The target is a bacterial PadR family transcriptional regulator.

Target sequence: MKCTKCACKGGYLEKFIQPTILKILFNEPRHGFYILSKLSESSVVDGNAPDPTGMYRMLKKMEAEGLLKSEWDKNNYSQPRRVYSITDEGRECLKEWSVTLDSYSKKINALSKEISELFKE

Starting minibinder sequence: GKEEELKQLNREIHELIMQIYDNRDHIKDIIKEAIRDPSDPEEAMRKVIKYKTNVITNKIELKIKLKKKAQ

In silico complex, binder last:
């Protein structure tokens, strides 16, 4: 029986998209398509990258929260592109993500072990 | 091979969609500024028309690529 009504297939790991975006932007500004492309290559997303609509919404949300800032790329007047940069607040948020992700890893491993024990009978 | 061609087509589709959003955002910014400072409404209109034309062009190209992907 295929389990399609729950997250048991690991299909949409939305809470890990934010720290991945911050990581991609850590060293230099990037336009939205570059960010989407790098997310699609990320091992944590495993082929479950958001579509362009979801990417756009995430970027706007992160900018509204002060984690990113953006400006128009003045060198491409005929097809304007918005270029995103990580802010100081975003950098501090990413530092906290490293601690949080380490904690998640330990909790997930413990739960996986507990569940596996149930099937040893 | 075909898998590489499909990956490239998907990248092109995704880029067009992002361009549509960027042009729409620019139009919003132009309209917002024109409301705040209505000193040159004709120039604001010309810019809106330019970026709306970009959206139309991008949507036409997107439709073509989506049809090709469905084949």
């Amino acid at each position: 029986m295929k389990c399609t009504k729950c997250a048991c297939k690991g299909g949409y790991l939305e809470k890990f998209i934010q720290p991945t975006i911050l990581k991609i932007l850590f060293n230099e500004p990037r336009h939205g398509f570059y960010i989407l492309s790098k997310l699609s290559e990320s091992s944590v997303v495993d082929g479950n990258a958001p579509d362009p609509t979801g990417m756009y919404r995430m970027l706007k949300k992160m900018e509204a929260e002060g984690l990113l800032k953006s400006e128009w790329d003045k060198n491409n007047y005929s097809q304007p592109r918005r270029v995103y940069s990580i802010t100081d607040e975003g950098r501090e948020c990413l530092k906290e993500w490293s601690v949080t992700l380490d904690s998640y890893s330990k909790k997930i491993n413990a739960l996986s072990k507990e569940i596996s024990e149930l099937f040893k009978e | 091979g075909k898998e590489e061609e499909l990956k490239q087509l998907n990248r092109e589709i995704h880029e067009l969609i992002m361009q549509i959003y960027d042009n729409r955002d620019h139009i919003k910014d132009i309209i917002k500024e024109a409301i705040r400072d209505p000193s040159d409404p004709e120039e604001a209109m010309r810019k809106v028309i330019k970026y709306k034309t970009n959206v139309i062009t991008n949507k036409i190209e997107l439709k073509i690529k989506l049809k090709k992907k469905a084949q």

Every binding outcome here is computed from predicted structures, and nothing is measured.

## Mutant 1: Y51T

Y51, on the binder's second helix, rests against target P80. What happens with a threonine there?

Prediction: The mutant is predicted to bind worse, so the starting sequence remains the working design. The model cannot place it reliably on the target, which suggests that threonine is too short to replace a ring lying against proline.

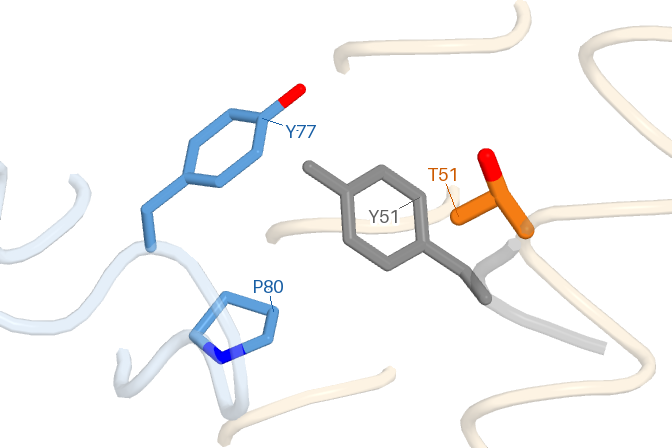
Y51T laid onto the earlier design's pose near target Y77 and P80, with the old side chain gray, the new one orange and target residues blue. Throughout, dashed lines are the polar contacts of just the one model drawn; the text counts only contacts that most of the models share.

## Mutant 2: N54L

Binder N54, also on the second helix, touches target Q79 and hydrogen-bonds to the backbone of target S78. How does leucine compare?

Prediction: Binding is predicted to be about the same, and the edit is not kept. Leucine gives up the hydrogen bond and only grazes target Q79, so that bond appears dispensable.

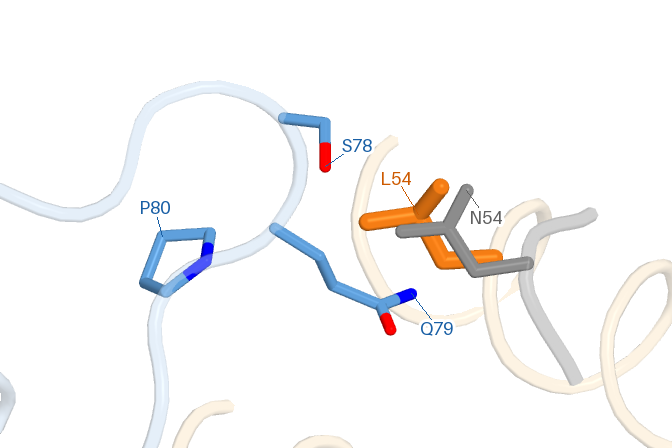
N54L beside target S78, Q79 and P80.

## Mutant 3: Q19N, H26I, Y51F

On the binder's first helix, Q19 brushes target Q79 and H26 lies against target W72 and P80. Binder Y51 meets the same proline. What do these edits do together?

Prediction: This mutant is less likely to bind, by the model, and is set aside. No dependable bound structure emerges, so contacts cannot show which edit is responsible.

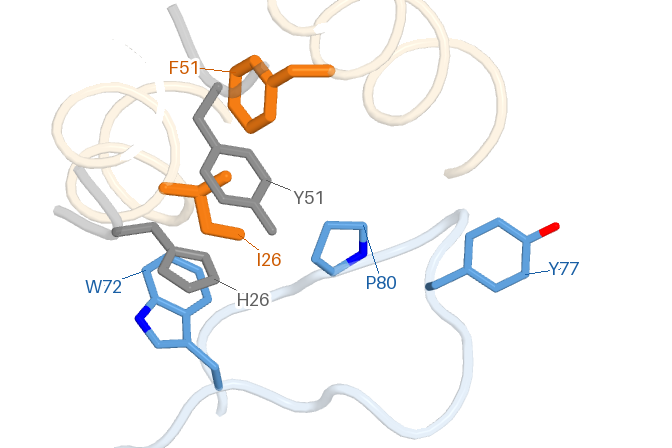
H26I and Y51F with target W72, Y77 and P80.

## Mutant 4: Y21H

Y21, on the binder's first helix, sits against target T53 and Y56 and hydrogen-bonds to that threonine. What does histidine's smaller ring change?

Prediction: The mutant is predicted to bind better and becomes the working design. H21 keeps those contacts and adds a hydrogen bond from its backbone to target Y56. That tyrosine also gains contact with binder M18 and a hydrogen bond with binder D22, so the smaller ring may let the helix settle around it.

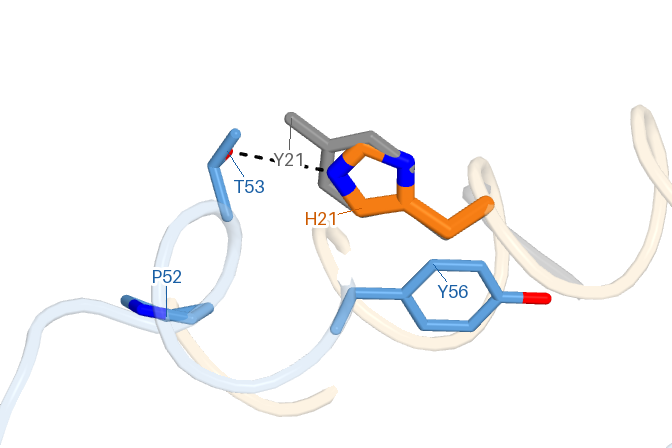
Y21H with target P52, T53 and Y56.

## Mutant 5: M18F, Q19L, K63A

On the binder's first helix, M18 touches target G32, P52 and Y56, and Q19 touches target Q79. Binder K63, on the second helix, has no lasting contact with the target. How does this more hydrophobic set fare?

Prediction: By the model, it is more likely to bind, and all three edits enter the working design. F18 keeps methionine's partners and adds target F33, L36 and M55. L19 extends to target R81, which now forms a salt bridge with binder E15, while binder N54 loses its bond to target S78. A63 stays out of the interface. Fuller filling of a hydrophobic pocket is a plausible reason, though no edit is tested alone here.

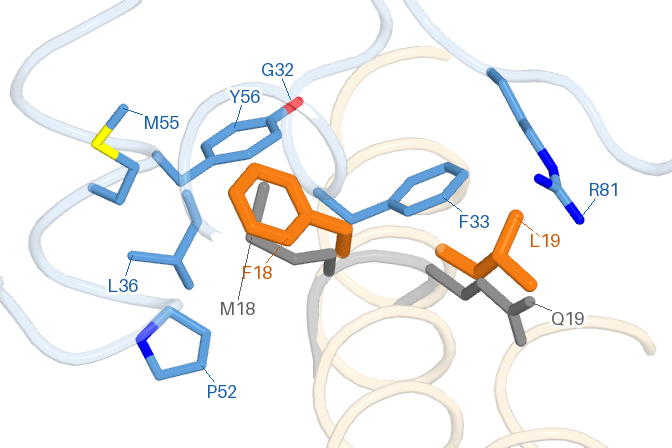
M18F and Q19L among target G32, F33, L36, P52, M55, Y56 and R81.

## Mutant 6: F18Q

Binder F18 now sits among target G32, F33, L36, P52, M55 and Y56. What if it becomes glutamine?

Prediction: The mutant is predicted to bind far worse, and F18 stays. Glutamine loses target L36, P52 and M55, and binder D22 loses its bond to target Y56. A polar amide probably suits this greasy pocket poorly.

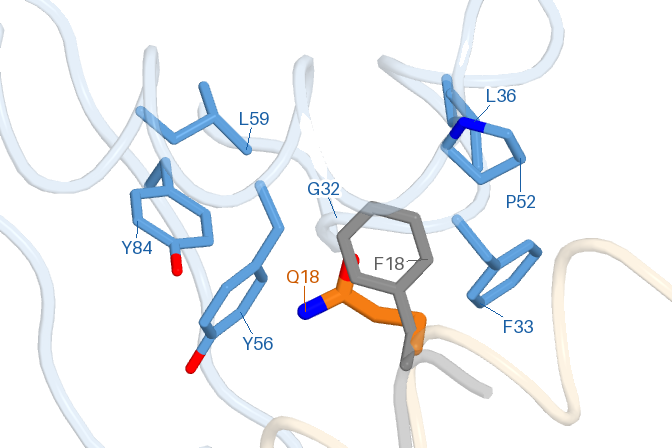
F18Q with target G32, F33, L36, P52, Y56, L59 and Y84.

## Mutant 7: I17H

I17, on the binder's first helix, leans on target P52. Does histidine make a difference?

Prediction: The mutant is about as likely to bind, by the model, and the working design keeps I17. Histidine touches the same proline, which suggests that this contact tolerates different shapes and polarities.

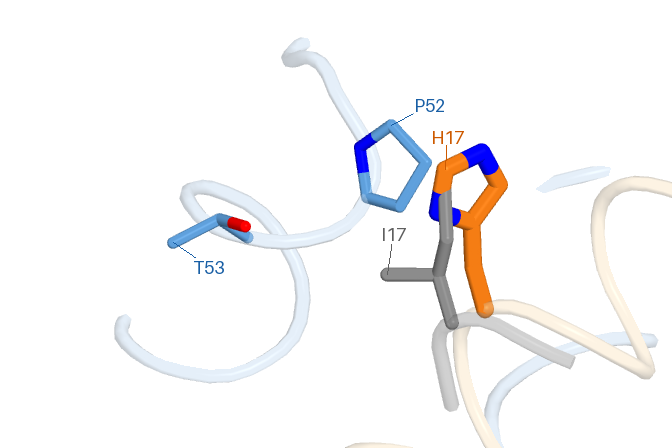
I17H near target P52 and T53.

## Mutant 8: D22V

D22, on the binder's first helix, touches target W72, R81 and R82, and hydrogen-bonds to target Y56 and the R82 backbone. What follows from a valine here?

Prediction: Binding is predicted to be far worse, so D22 stays. Valine rests against target Y56, W72 and R82, but the hydrogen bonds are gone. Nonpolar contact apparently cannot make up for them.

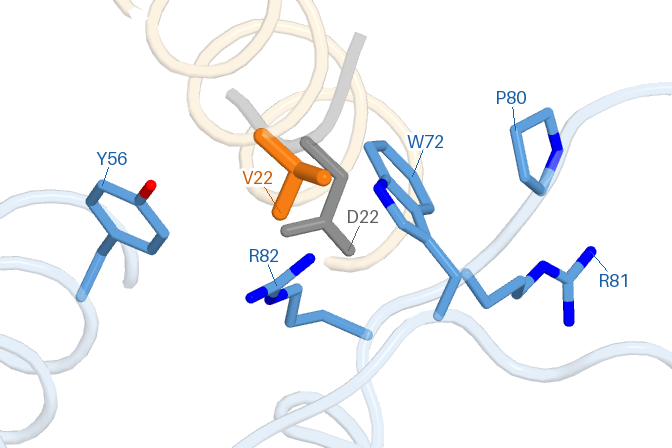
D22V with target Y56, W72, P80, R81 and R82.

## Mutant 9: E15Q

E15, on the binder's first helix, touches target F33 and forms a salt bridge with target R81. How does neutral glutamine do?

Prediction: Predicted binding is essentially unchanged, and the edit is not carried forward. Q15 keeps the contact with target F33 without the salt bridge, which seems to add little in this working design.

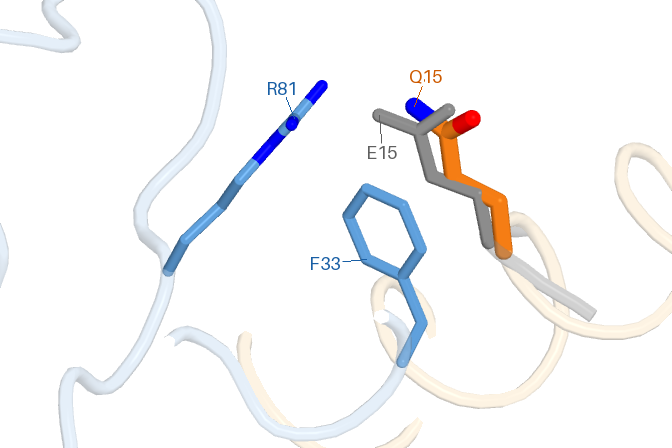
E15Q beside target F33 and R81.

## Mutant 10: N58S

N58, on the binder's second helix, hydrogen-bonds to target Q79. What happens with serine, which is also polar?

Prediction: The model finds this mutant less likely to bind, so N58 remains. Serine makes no lasting contact, and binder N23 also loses its bond to target Q79, although binder N54 regains its bond to target S78. Asparagine's longer reach may help hold this target loop in place.

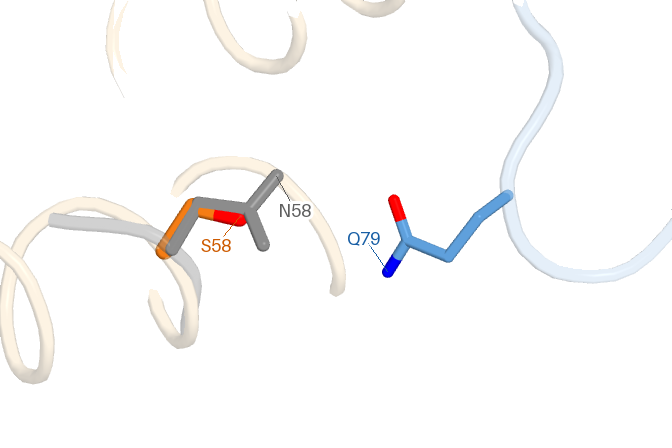
N58S with target Q79.

## Mutant 11: H26M

Binder H26 lies against target W72 and P80. What does a flexible methionine do in place of the ring?

Prediction: The mutant is predicted to bind far better and becomes the working design. M26 keeps those partners and reaches target K74, while binder H14 gains contact with target F33. Methionine probably molds to the tryptophan, the proline and the lysine's carbon chain more closely than histidine can.

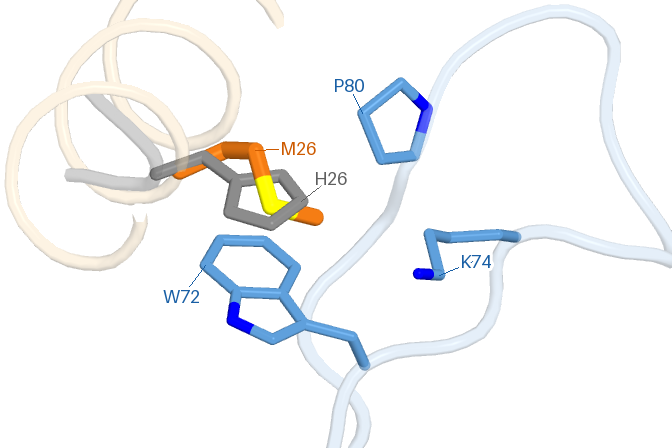
H26M with target W72, K74 and P80.

## Mutant 12: E15K, L19Y, D25K

Binder E15 touches target F33 and pairs with target R81, and binder L19 meets target Q79 and R81. Farther along that helix, D25 touches target W72, hydrogen-bonds to target Y56 and pairs with target K60. What comes of two lysines and a tyrosine?

Prediction: The mutant is far less likely to bind, by the model, and no edit is kept. The salt bridges vanish, as do hydrogen bonds to target Y56. K15 now lies near target R81 and K25 near target R82. Repulsion between positive charges likely contributes, despite a new hydrogen bond from Y19 to target R81, but the edits' effects cannot be separated.

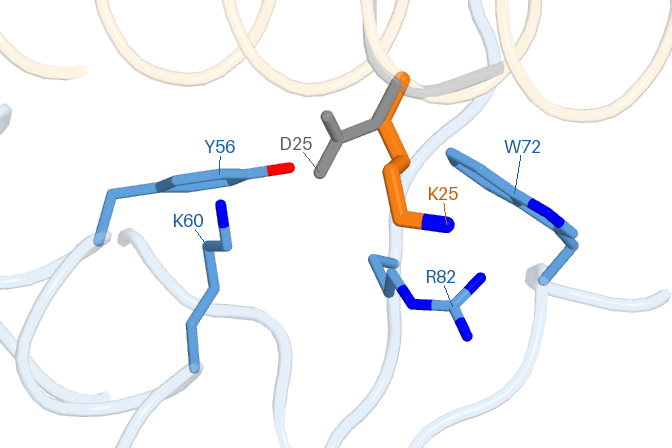
D25K with target Y56, K60, W72 and R82.

## Mutant 13: N23Y

N23, on the binder's first helix, hydrogen-bonds to target Q79 and touches target P80. How does tyrosine fare beside this loop?

Prediction: It is predicted to bind far worse, and N23 stays. Y23 still meets target P80, but target Q79 loses its links to binder positions 23, 54 and 58, and binder M26 slips off target K74. The bulky ring seems to disrupt a polar network shared by the two helices.

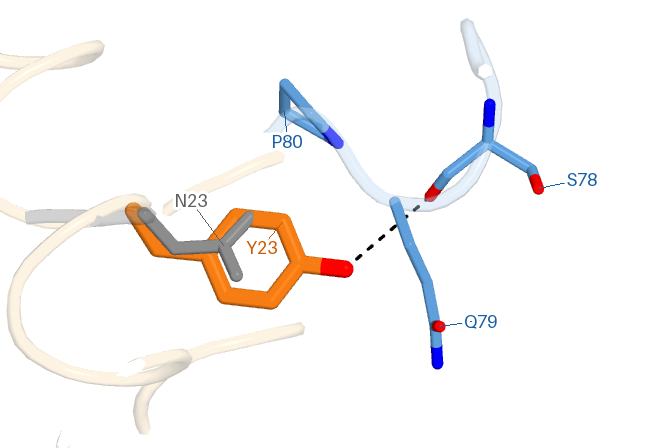
N23Y beside target S78, Q79 and P80.

## Mutant 14: F18V, D25Q, N54S

Binder F18 fills the hydrophobic pocket, binder D25 engages target Y56, K60 and W72, and binder N54 touches target Q79. What is the combined effect of editing them?

Prediction: By the model, binding is far less likely, and the working design stands. V18 reaches only target G32 and F33, and Q25 only target W72, while S54 gains a hydrogen bond to target Q79. An underfilled pocket and the loss of aspartate's polar bonds may each contribute.

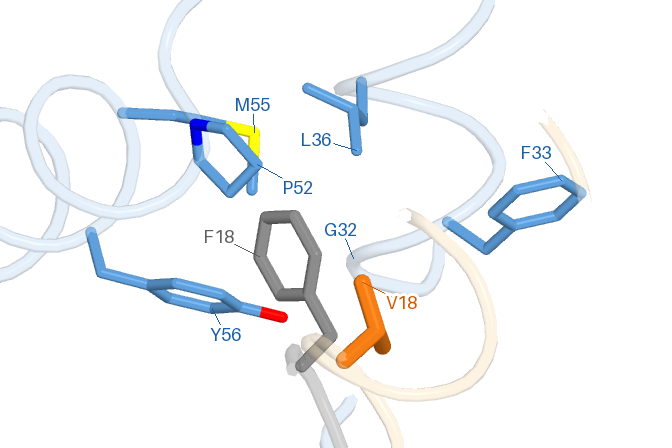
F18V with target G32, F33, L36, P52, M55 and Y56.

## Mutant 15: E15Q

With M26 in the working design, binder E15 lies against target F33 and R81 and forms a salt bridge with the arginine. What does glutamine do in this setting?

Prediction: This time the mutant is predicted to bind worse, so E15 stays. Q15 retains only target F33, and binder M26 loses target K74. The same edit is neutral in mutant 9, which suggests that the value of this charge depends on the rest of the interface.

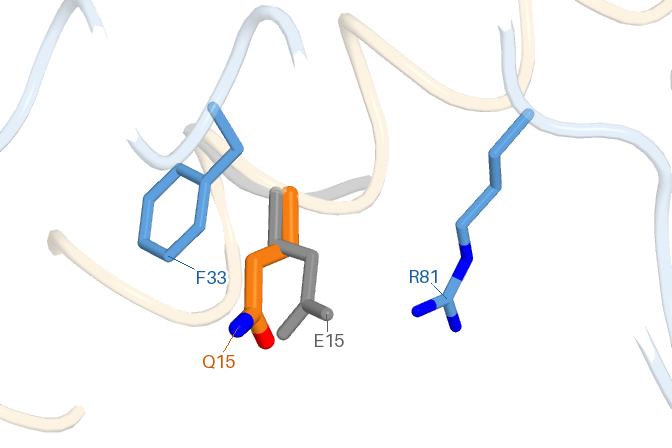
E15Q with target F33 and R81.

## Mutant 16: D22W

Binder D22 touches target W72 and R81 and hydrogen-bonds to target Y56 and the R82 backbone. What if tryptophan takes its place?

Prediction: The mutant is far less likely to bind, by the model, and is dropped. Its position on the target is too uncertain to read contacts from. Tryptophan presumably cannot reproduce aspartate's hydrogen bonds, and its bulk may add strain.

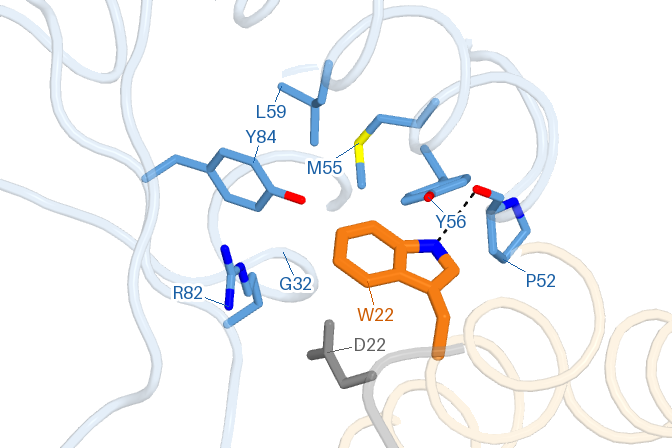
D22W with target G32, P52, M55, Y56, L59, R82 and Y84.

## Mutant 17: R11L, H14W, D22W

On the binder's first helix, R11 skims target F33, H14 touches target F33, L36 and P52, and D22 bonds to target Y56 and R82. How does D22W behave alongside these other edits?

Prediction: The mutant is predicted to bind worse than the working design, which stays. W22 lodges among target G32, F33, W72, R81 and R82 and hydrogen-bonds to target Y84. W14 touches target L36, S40, A49 and P52, and L11 has no stable partner. The new contacts apparently do not repay the loss of aspartate's bonds and binder E15's salt bridge.

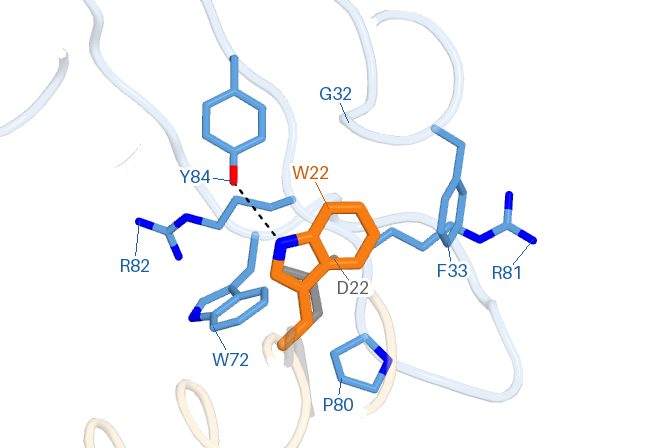
D22W with target G32, F33, W72, P80, R81, R82 and Y84.

## Mutant 18: F18V

Binder F18 contacts target G32, F33, L36, P52, M55 and Y56. What does valine do when it is the only edit?

Prediction: Binding is predicted to be worse, and F18 is retained. V18 touches only target G32, and binder H14, L19 and M26 also lose contacts. Being hydrophobic seems insufficient without the size to span the pocket.

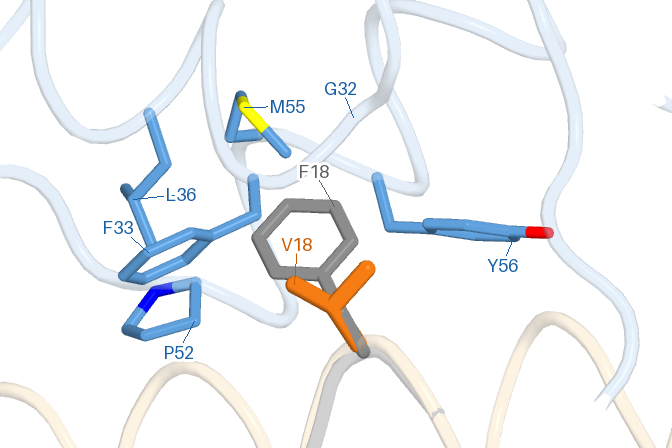
F18V among target G32, F33, L36, P52, M55 and Y56.

## Mutant 19: H21N, D22P, N23H

Binder H21 hydrogen-bonds to target T53 and Y56, binder D22 to target Y56 and R82, and binder N23 to target Q79. What happens when these neighbors change at once?

Prediction: The mutant is predicted to bind far worse and is not kept. The model finds no trustworthy way to seat it. Proline may distort the helix, and the hydrogen bonds along this stretch are at risk, but no single edit can be blamed.

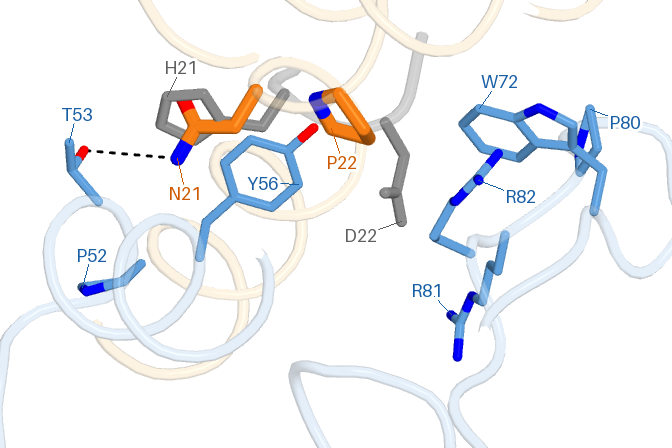
D22P and H21N with target P52, T53, Y56, W72, P80, R81 and R82.

## What the predictions favor

The best design is mutant 11, which carries M18F, Q19L, Y21H, H26M and K63A. Its interface is modelled with confidence, and it is predicted to bind far better than the start.

Final sequence: GKEEELKQLNREIHELIFLIHDNRDMIKDIIKEAIRDPSDPEEAMRKVIKYKTNVITNKIELAIKLKKKAQ

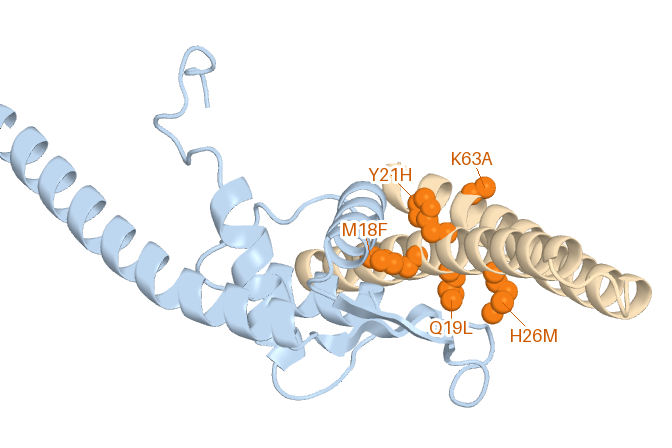
The whole final complex, with the target pale blue, the binder pale orange and side chains that differ from the start as orange spheres.

The predictions favor a binder whose first helix combines hydrophobic and polar anchors. Position 18 does best with a large nonpolar side chain, phenylalanine, in the pocket around target F33, L36, P52 and M55. Methionine is favored at 26 against target W72, K74 and P80. Between them, the model prefers histidine at 21, aspartate at 22 and asparagine at 23, which supply hydrogen bonds to target T53, Y56, Q79 and the R82 backbone.

Acidic side chains at binder positions 15 and 25 complement target R81 and K60, although the benefit at 15 depends on context and 25 is never edited alone. On the second helix, Y51 and N58 are favored against target P80 and Q79, while binder positions 17 and 54 appear more tolerant.

The predictions argue against a small or polar side chain at binder position 18, hydrophobic replacements at 22, a bulky ring at 23 and shorter side chains at 51 or 58. From combined edits only, they also caution against lysines facing the target's arginines and proline within the first helix.